The target is DSBA oxidoreductase from Streptomyces.

Target sequence: MNDATSSAATPSVRPVLDVWCELQCPDCHAALEDLRALRAHYGDRLDIRLRHFPLAKHKHAYVAAQAAEEAIEQGQGWPYIEAVLARSGELAARGEKLLLEIAGELGLDAEELDTALIDGRHLLIVDADQAEGKAIGVTGTPTYVIGGERLDGGTSQEGLRARIEEIADRLLAEQG

Starting minibinder sequence: SAVEELYDMLPELQRMIRDGLRNGASDADLDAILAHYEASEARAEEILGLQTPAVQVDIAAKLRYARDLYDELAAQ

In silico complex, binder last:
């Protein structure tokens, strides 16, 4: 099971795919099927990490990133992230009401999640991911990094999943 | 202590802003939120230089986030 945590500074013994993503972003919503397919295909062989990149134009981006971090803390990171991404259009209108609703639907401790949003305990993790993304040239979401290659998924490349798989397979062969 | 007081003020500020975002905010509500923000900022200015860099960054981030949310609320 891949860890969706934003602990990207932690060394990994398997190939890492970093995905700079923003939960209100329509392009990240569109990428959900690819993310699910990659997770299903590689399982634990590929460490897929969601990296936060809240876009200023999306008013609920920061609160959604913090909610995702709390879901990770509670052990249900990817189920929560996928559920929010699947409903990213609703997030624009409903904000934290939706974030708490999804937490309840998944059986998370929604009261603790609400407390985490109020006390800001995850804000620095979100800021650190965004700062690192900017430092490596991320300007939009989703942006993928694997094997030292940055792949822009927001507006452009057909065949993106195939390219990610090509790199992941190469890295896995090099570890074998 | 003074830093503990600030860490109590910041969650209250967040609750005030979030209540406004959920339920709407009158002009009086906006004035109260802004006054609370300014008090938090003034308290931070008094003590921040005495804190570790990690605490300084944390407080600054929380104040920035609160201000961004307030600006969004006030624009509604």
């Amino acid at each position: 099971m891949n860890d969706a945590t934003s602990s990207a500074a932690t060394p990994s013994v398997r190939p890492v795919l970093d995905v700079w993503c923003e939960l209100q972003c329509p392009d990240c919503h569109a990428a959900l099927e690819d993310l699910r397919a990659l997770r299903a295909h590689y399982g634990d062989r590929l460490d897929i990490r969601l990296r936060h990149f809240p876009l200023a134009k999306h008013k609920h981006a920061y609160v959604a990133a913090q909610a995702a971090e709390e879901a990770i803390e509670q052990g249900q990171g990817w189920p929560y992230i996928e559920a929010v991404l699947a409903r990213s259009g609703e997030l624009a209108a409903r904000g934290e009401k939706l974030l708490l609703e999804i937490a309840g639907e998944l059986g998370l401790d929604a009261e603790e999640l609400d407390t985490a949003l109020i006390d800001g305990r995850h804000l620095l993790i979100v800021d650190a991911d965004q700062a690192e993304g900017k430092a490596i040239g991320v300007t939009g979401t989703p942006t993928y990094v694997i094997g030292g290659e940055r792949l822009d998924g927001g507006t452009s490349q057909e065949g993106l999943r195939a390219r990610i798989e090509e790199i992941a397979d190469r890295l896995l062969a090099e570890q074998g | 202590s003074a830093v503990e007081e600030l860490y109590d003020m910041l969650p209250e500020l967040q609750r005030m802003i979030r209540d406004g975002l959920r339920n709407g905010a009158s002009d009086a509500d906006l004035d109260a939120i802004l006054a609370h923000y300014e008090a938090s900022e003034a308290r931070a200015e008094e003590i921040l230089g005495l804190q570790t860099p990690a605490v300084q960054v944390d407080i600054a981030a929380k104040l920035r986030y609160a201000r961004d949310l307030y600006d969004e609320l006030a624009a509604q």

All structures and binding changes here are computed by a structure prediction model, not measured.

For the binder carrying R18E+R64V, predicted association is strongly disfavored relative to the starting design, which is the first parent. In that parent, binder R18 on helix 1 lies against target E96 and L117 and forms a salt bridge with E96, while binder R64 on helix 3 pairs with target D127. The candidate cannot be placed reliably. Glutamate at 18 would face a like charge and valine at 64 cannot pair with an acid, so either substitution could be responsible.

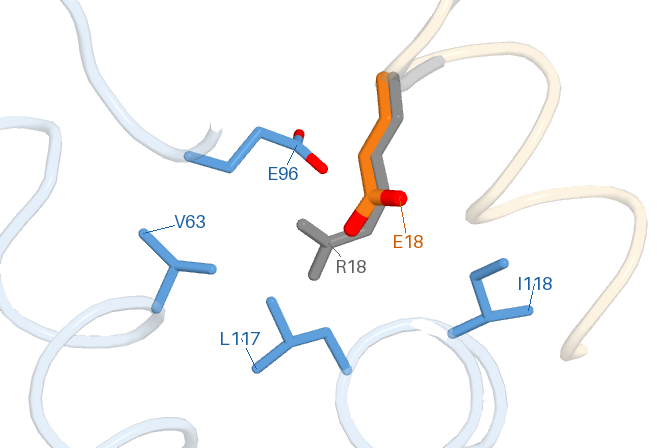
R18E laid onto the parent's pose near target V63, E96, L117 and I118, with the old side chain gray, the new one orange and target residues blue. Throughout, dashed lines are the polar contacts of just the one model drawn; some don't hold up in repeat predictions, and the text doesn't count them.

The candidate R18E+E72F is predicted to be a large regression from the parent. The same charge reversal now comes with a substitution at binder E72, which forms a salt bridge from helix 3 to K59 in a target loop. Phenylalanine cannot supply that charge, and again no dependable pose emerges. Suspicion falls on the shared R18E, although neither candidate isolates it.

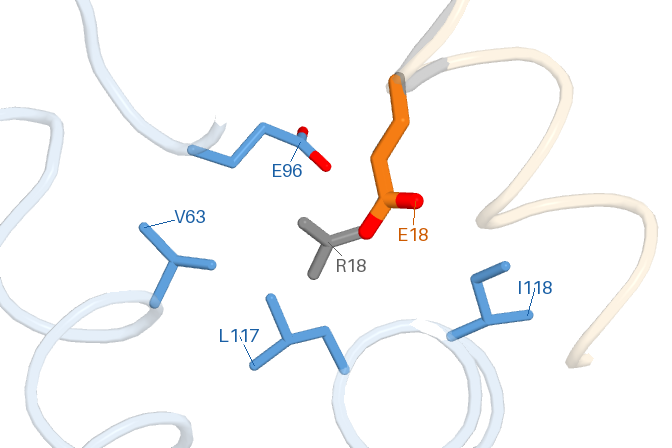
R18E laid onto the parent's pose, beside target V63, E96, L117 and I118.

What L69R does to predicted binding is reduce it. Binder L69, on helix 3, has no consistent partner on the target, and the arginine variant has no trustworthy pose. The contacts do not explain the loss.

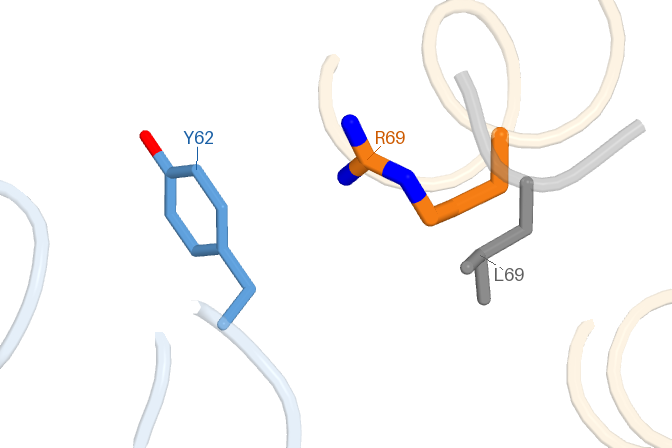
L69R shown with target Y62.

For A61V, the predicted outcome is a loss of affinity. Binder A61, on helix 3, rests against target L123. The valine variant's placement is uncertain, but a reasonable inference is that this close hydrophobic contact has room for a methyl group and little more. Valine's branched side chain also suits a helix less well than alanine's.

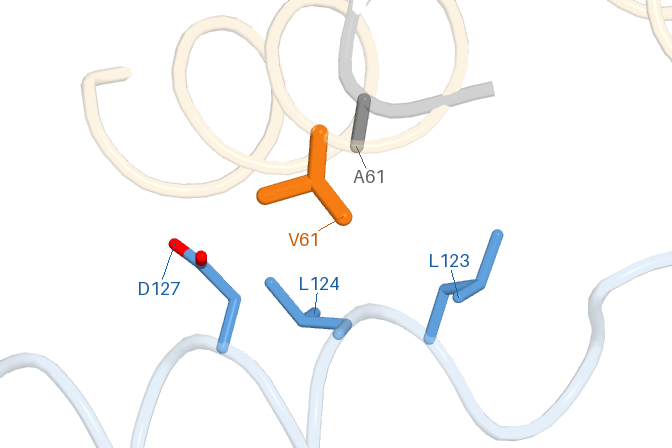
A61V shown with target L123, L124 and D127.

With R22D, predicted association is strongly favored over the parent. Binder R22, on helix 1, forms salt bridges with target E96 and D114, whereas the aspartate has no regular partner. The gains appear elsewhere: binder R18 reaches target I118, binder V57 meets target L124, and binder K62 hydrogen-bonds to the backbone of target D119, although binder E72 loses its salt bridge to target K59. Perhaps removing an arginine that competes with R18 for the same acidic patch lets the binder settle better. A salt bridge in a model is thus no proof that a residue helps. This candidate becomes the parent.

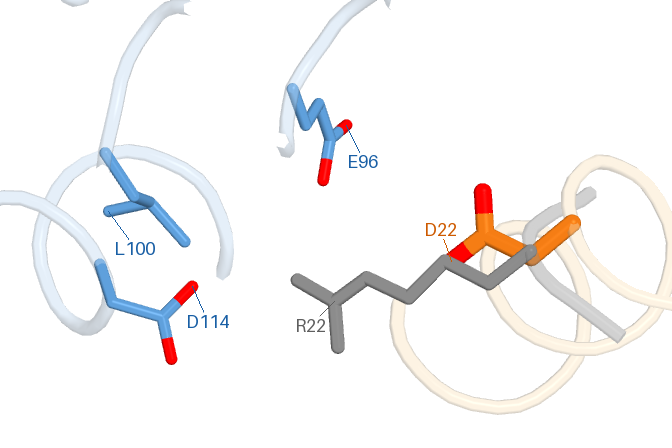
R22D shown with target E96, L100 and D114.

Q14Y+R64F comes out as a large regression in predicted binding. On helix 1, tyrosine at 14 contacts target I118 as the glutamine does. At binder position 64, the salt bridge to target D127 disappears, and the phenylalanine lies against target K59 in a different binding pose. Losing a charged anchor may let the binder shift, but the tyrosine's added bulk could also contribute.

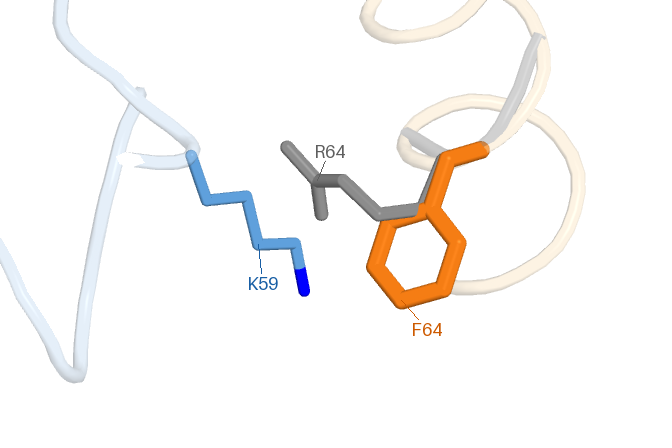
R64F near target K59, with the parent laid onto the candidate's pose.

The effect of V55E+L69R is to reduce predicted binding. Binder position 55, on helix 3, makes no lasting target contact with either side chain, while the new R69 leans on target Y62. Binder L21 gains a backbone hydrogen bond to target K59, and binder A61 meets target L124. Against that, binder D22 comes close to the like charge of target E96, binder P11 leaves target D119, and binder Y65 loses its hydrogen bond to target Q66. These costs may outweigh the gains, but they cannot be assigned to one substitution.

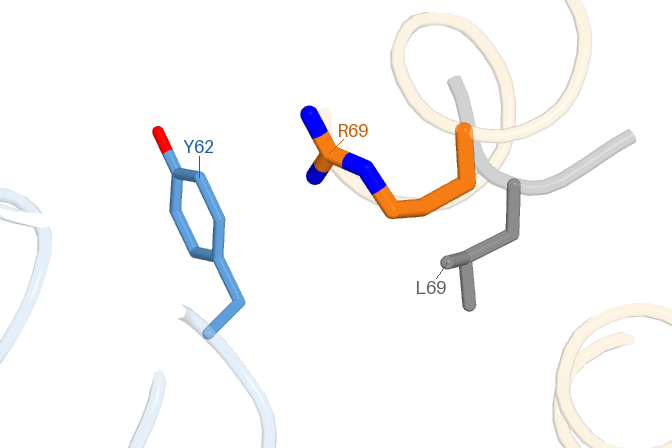
L69R, from V55E+L69R, shown with target Y62.

For L21F+E72N, the prediction is a gain of affinity. Binder L21, on helix 1, has no stable hold on the target, but the larger phenylalanine lies against target loop residues K59 and H60. Asparagine at 72 keeps the contact with target K59. Binder D22 now meets target K97 and binder Q76 hydrogen-bonds to target K59, while binder P11 slips away from target D119. An aromatic ring suits both a histidine ring and a lysine's hydrocarbon stem, which makes F21 a plausible contributor, though its share is not separated from that of N72. Both substitutions join R22D in the new parent.

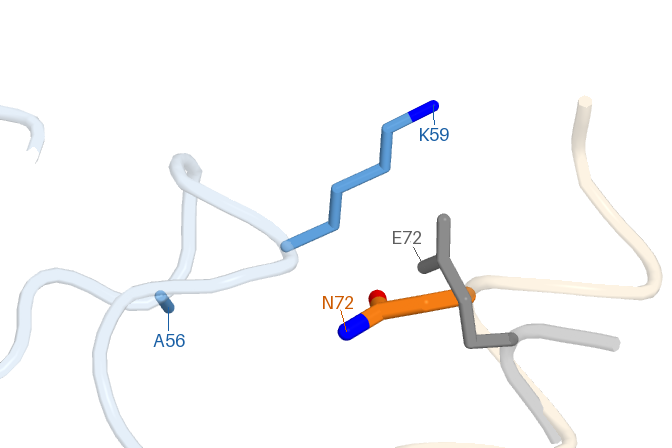
E72N shown with target A56 and K59.

For the binder carrying Q14D, predicted association is strongly disfavored. Binder Q14 sits against target I118, and the aspartate variant cannot be positioned with confidence. A shorter, charged side chain probably covers this hydrophobic residue poorly, and it adds negative charge near an already acidic stretch of the target.

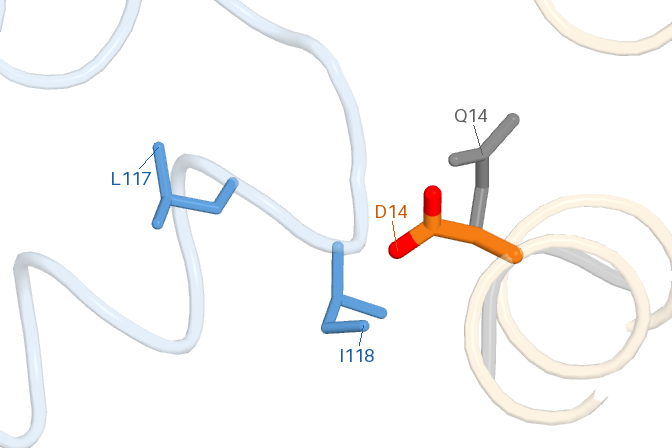
Q14D laid onto the parent's pose, beside target L117 and I118.

L69P is predicted to be a severe regression from the parent. Binder L69 only grazes target K59, so little direct contact is at stake, yet the candidate has no reliable pose. The likely cause lies in the backbone: proline lacks the amide hydrogen that a helix needs and may distort helix 3, which carries much of the interface.

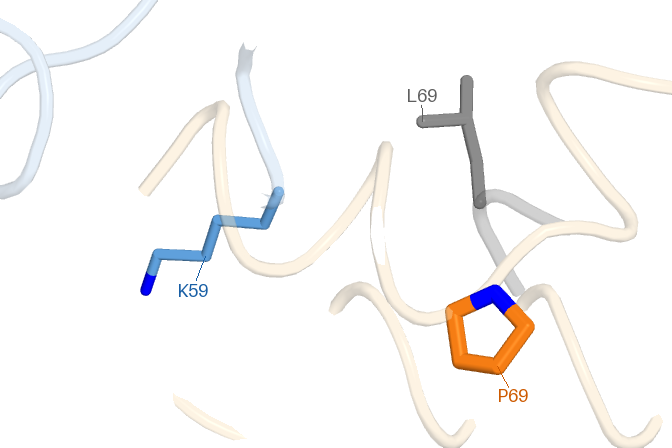
L69P laid onto the parent's pose, beside target K59.

What L69R does on the current parent is improve predicted binding. Where the leucine merely brushes target K59, the arginine forms a salt bridge with target E96. The same substitution fares worse on the starting design and alongside V55E, and neither case shows this bridge. Its value apparently depends on the surrounding residues, which here may position it to reach the acid. L69R is carried forward.

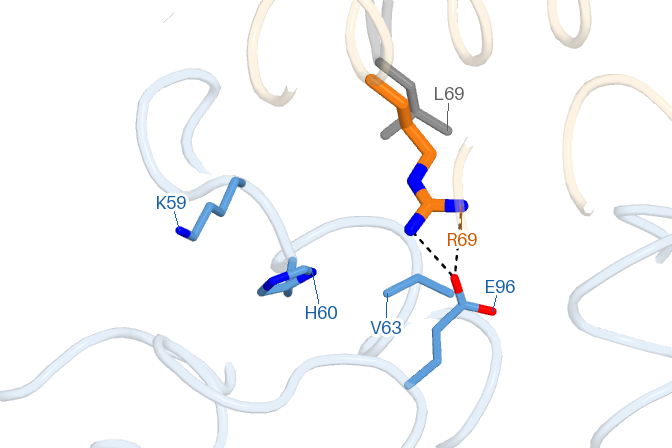
L69R shown with target K59, H60, V63 and E96.

For P11R, the predicted outcome is essentially no change in affinity. Binder P11, on helix 1, makes only glancing contact with target I118 and D119, while arginine rests on I118 and pairs with D119. At the edge of an interface, the cost of restraining a flexible side chain and stripping its water may cancel such a gain. The parent keeps P11.

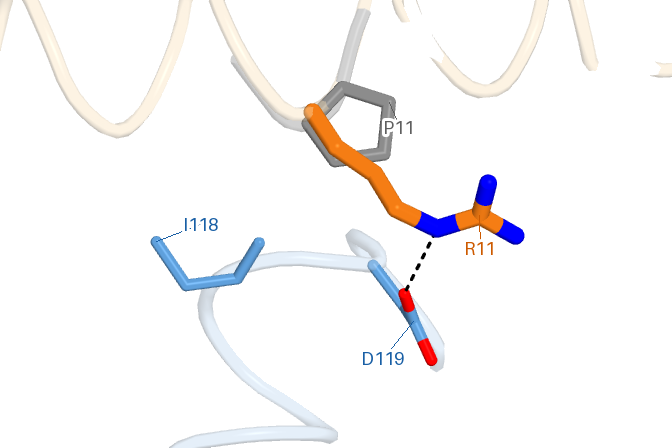
P11R shown with target I118 and D119.

With F21I+D58L, predicted association is disfavored relative to the parent. Isoleucine at 21 hardly reaches target H60, giving up the ring's contact with K59 and H60. On helix 3, leucine at 58 engages target L124 more fully than the aspartate does, but binder K62 loses its contact with target G120. The result fits a useful role for F21, without clearing D58L of blame.

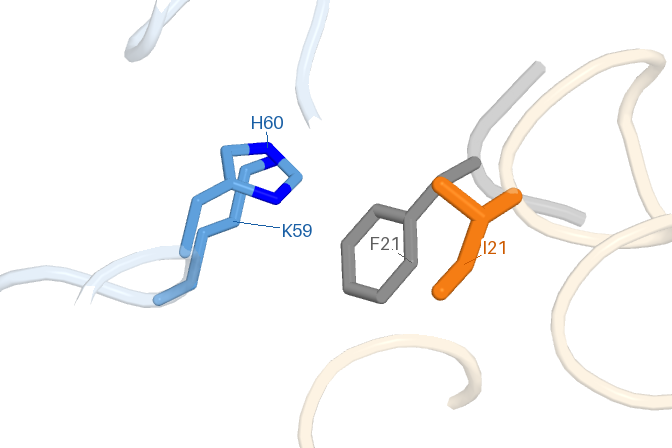
F21I shown with target K59 and H60.

P11R+D22Y is a large predicted regression. Binder R11 lies against target I118 and D119. Binder D22 contacts target K97, whereas the tyrosine spreads across both E96 and K97, and binder R18 loses its salt bridge to target E96. Since P11R alone is neutral on this parent, D22Y is the likelier cause. Like the original arginine, a long side chain here may interfere with R18 at the acidic patch.

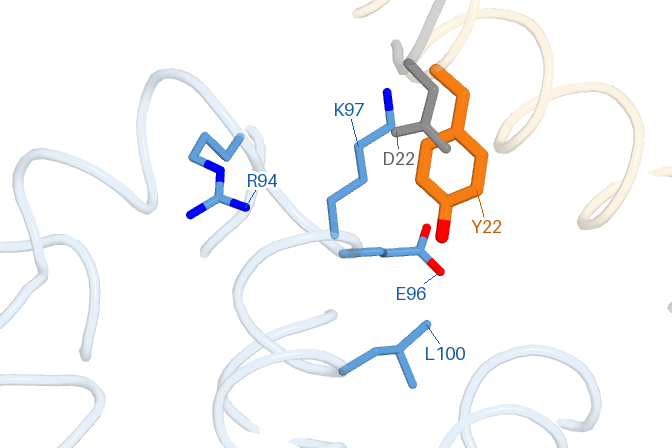
D22Y shown with target R94, E96, K97 and L100.

The effect of R18M is to reduce predicted binding sharply. Methionine preserves the arginine's packing against target E96 and I118, but cannot form its salt bridges with target E96 and D114. Because this single substitution keeps much of the shape and removes the charge, it suggests that the charge is central to what R18 provides. The parent is retained.

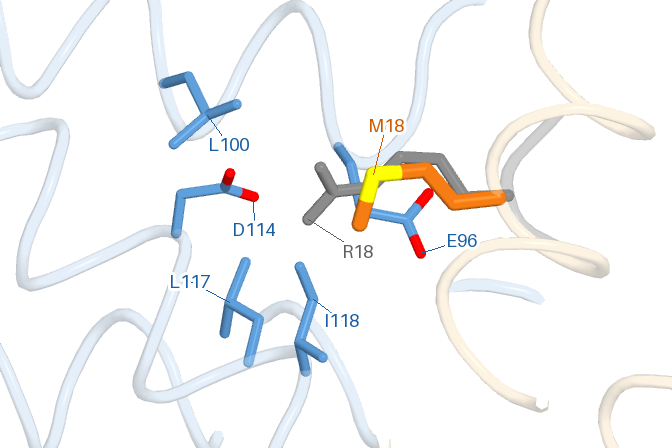
R18M shown with target E96, L100, D114, L117 and I118.

The best design of the series carries L21F+R22D+L69R+E72N. Its predicted binding is far better than that of the start, and its interface is modelled with confidence.

Final sequence: SAVEELYDMLPELQRMIRDGFDNGASDADLDAILAHYEASEARAEEILGLQTPAVQVDIAAKLRYARDRYDNLAAQ

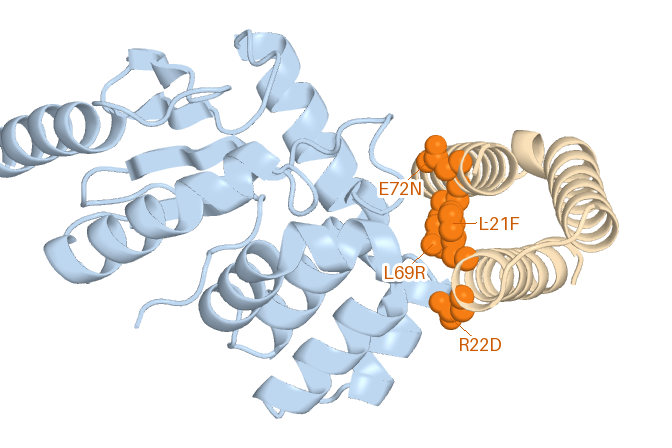
The whole final complex, with the target pale blue, the binder pale orange and the side chains that differ from the start as orange spheres.

The predictions favor a binder that brings positive charge to the target's acids from particular positions. The clearest case is arginine at 18, paired with target E96 and D114. Arginine at 69 also reaches target E96, though it helps only in the background carrying F21, D22 and N72. Arginine at 64 pairs with target D127 and appears worth keeping, although it is never replaced alone. At binder position 22, the short aspartate is favored over arginine and, apparently, tyrosine.

Around these charges, the models favor close packing: binder Q14 and R15 against target I118, a small alanine at 61 against target L123, and probably an aromatic ring at 21 against target K59 and H60, with the polar binder residues N72 and Q76 also meeting K59. Other contacts are present but untested: binder V57 with target L124, binder K62 with target D119 and G120, and binder Y65 with target Y62, Q66 and L123. The predictions argue against removing the charge at 18, placing aspartate at 14, adding bulk at 22 or 61, and putting proline into helix 3 at 69.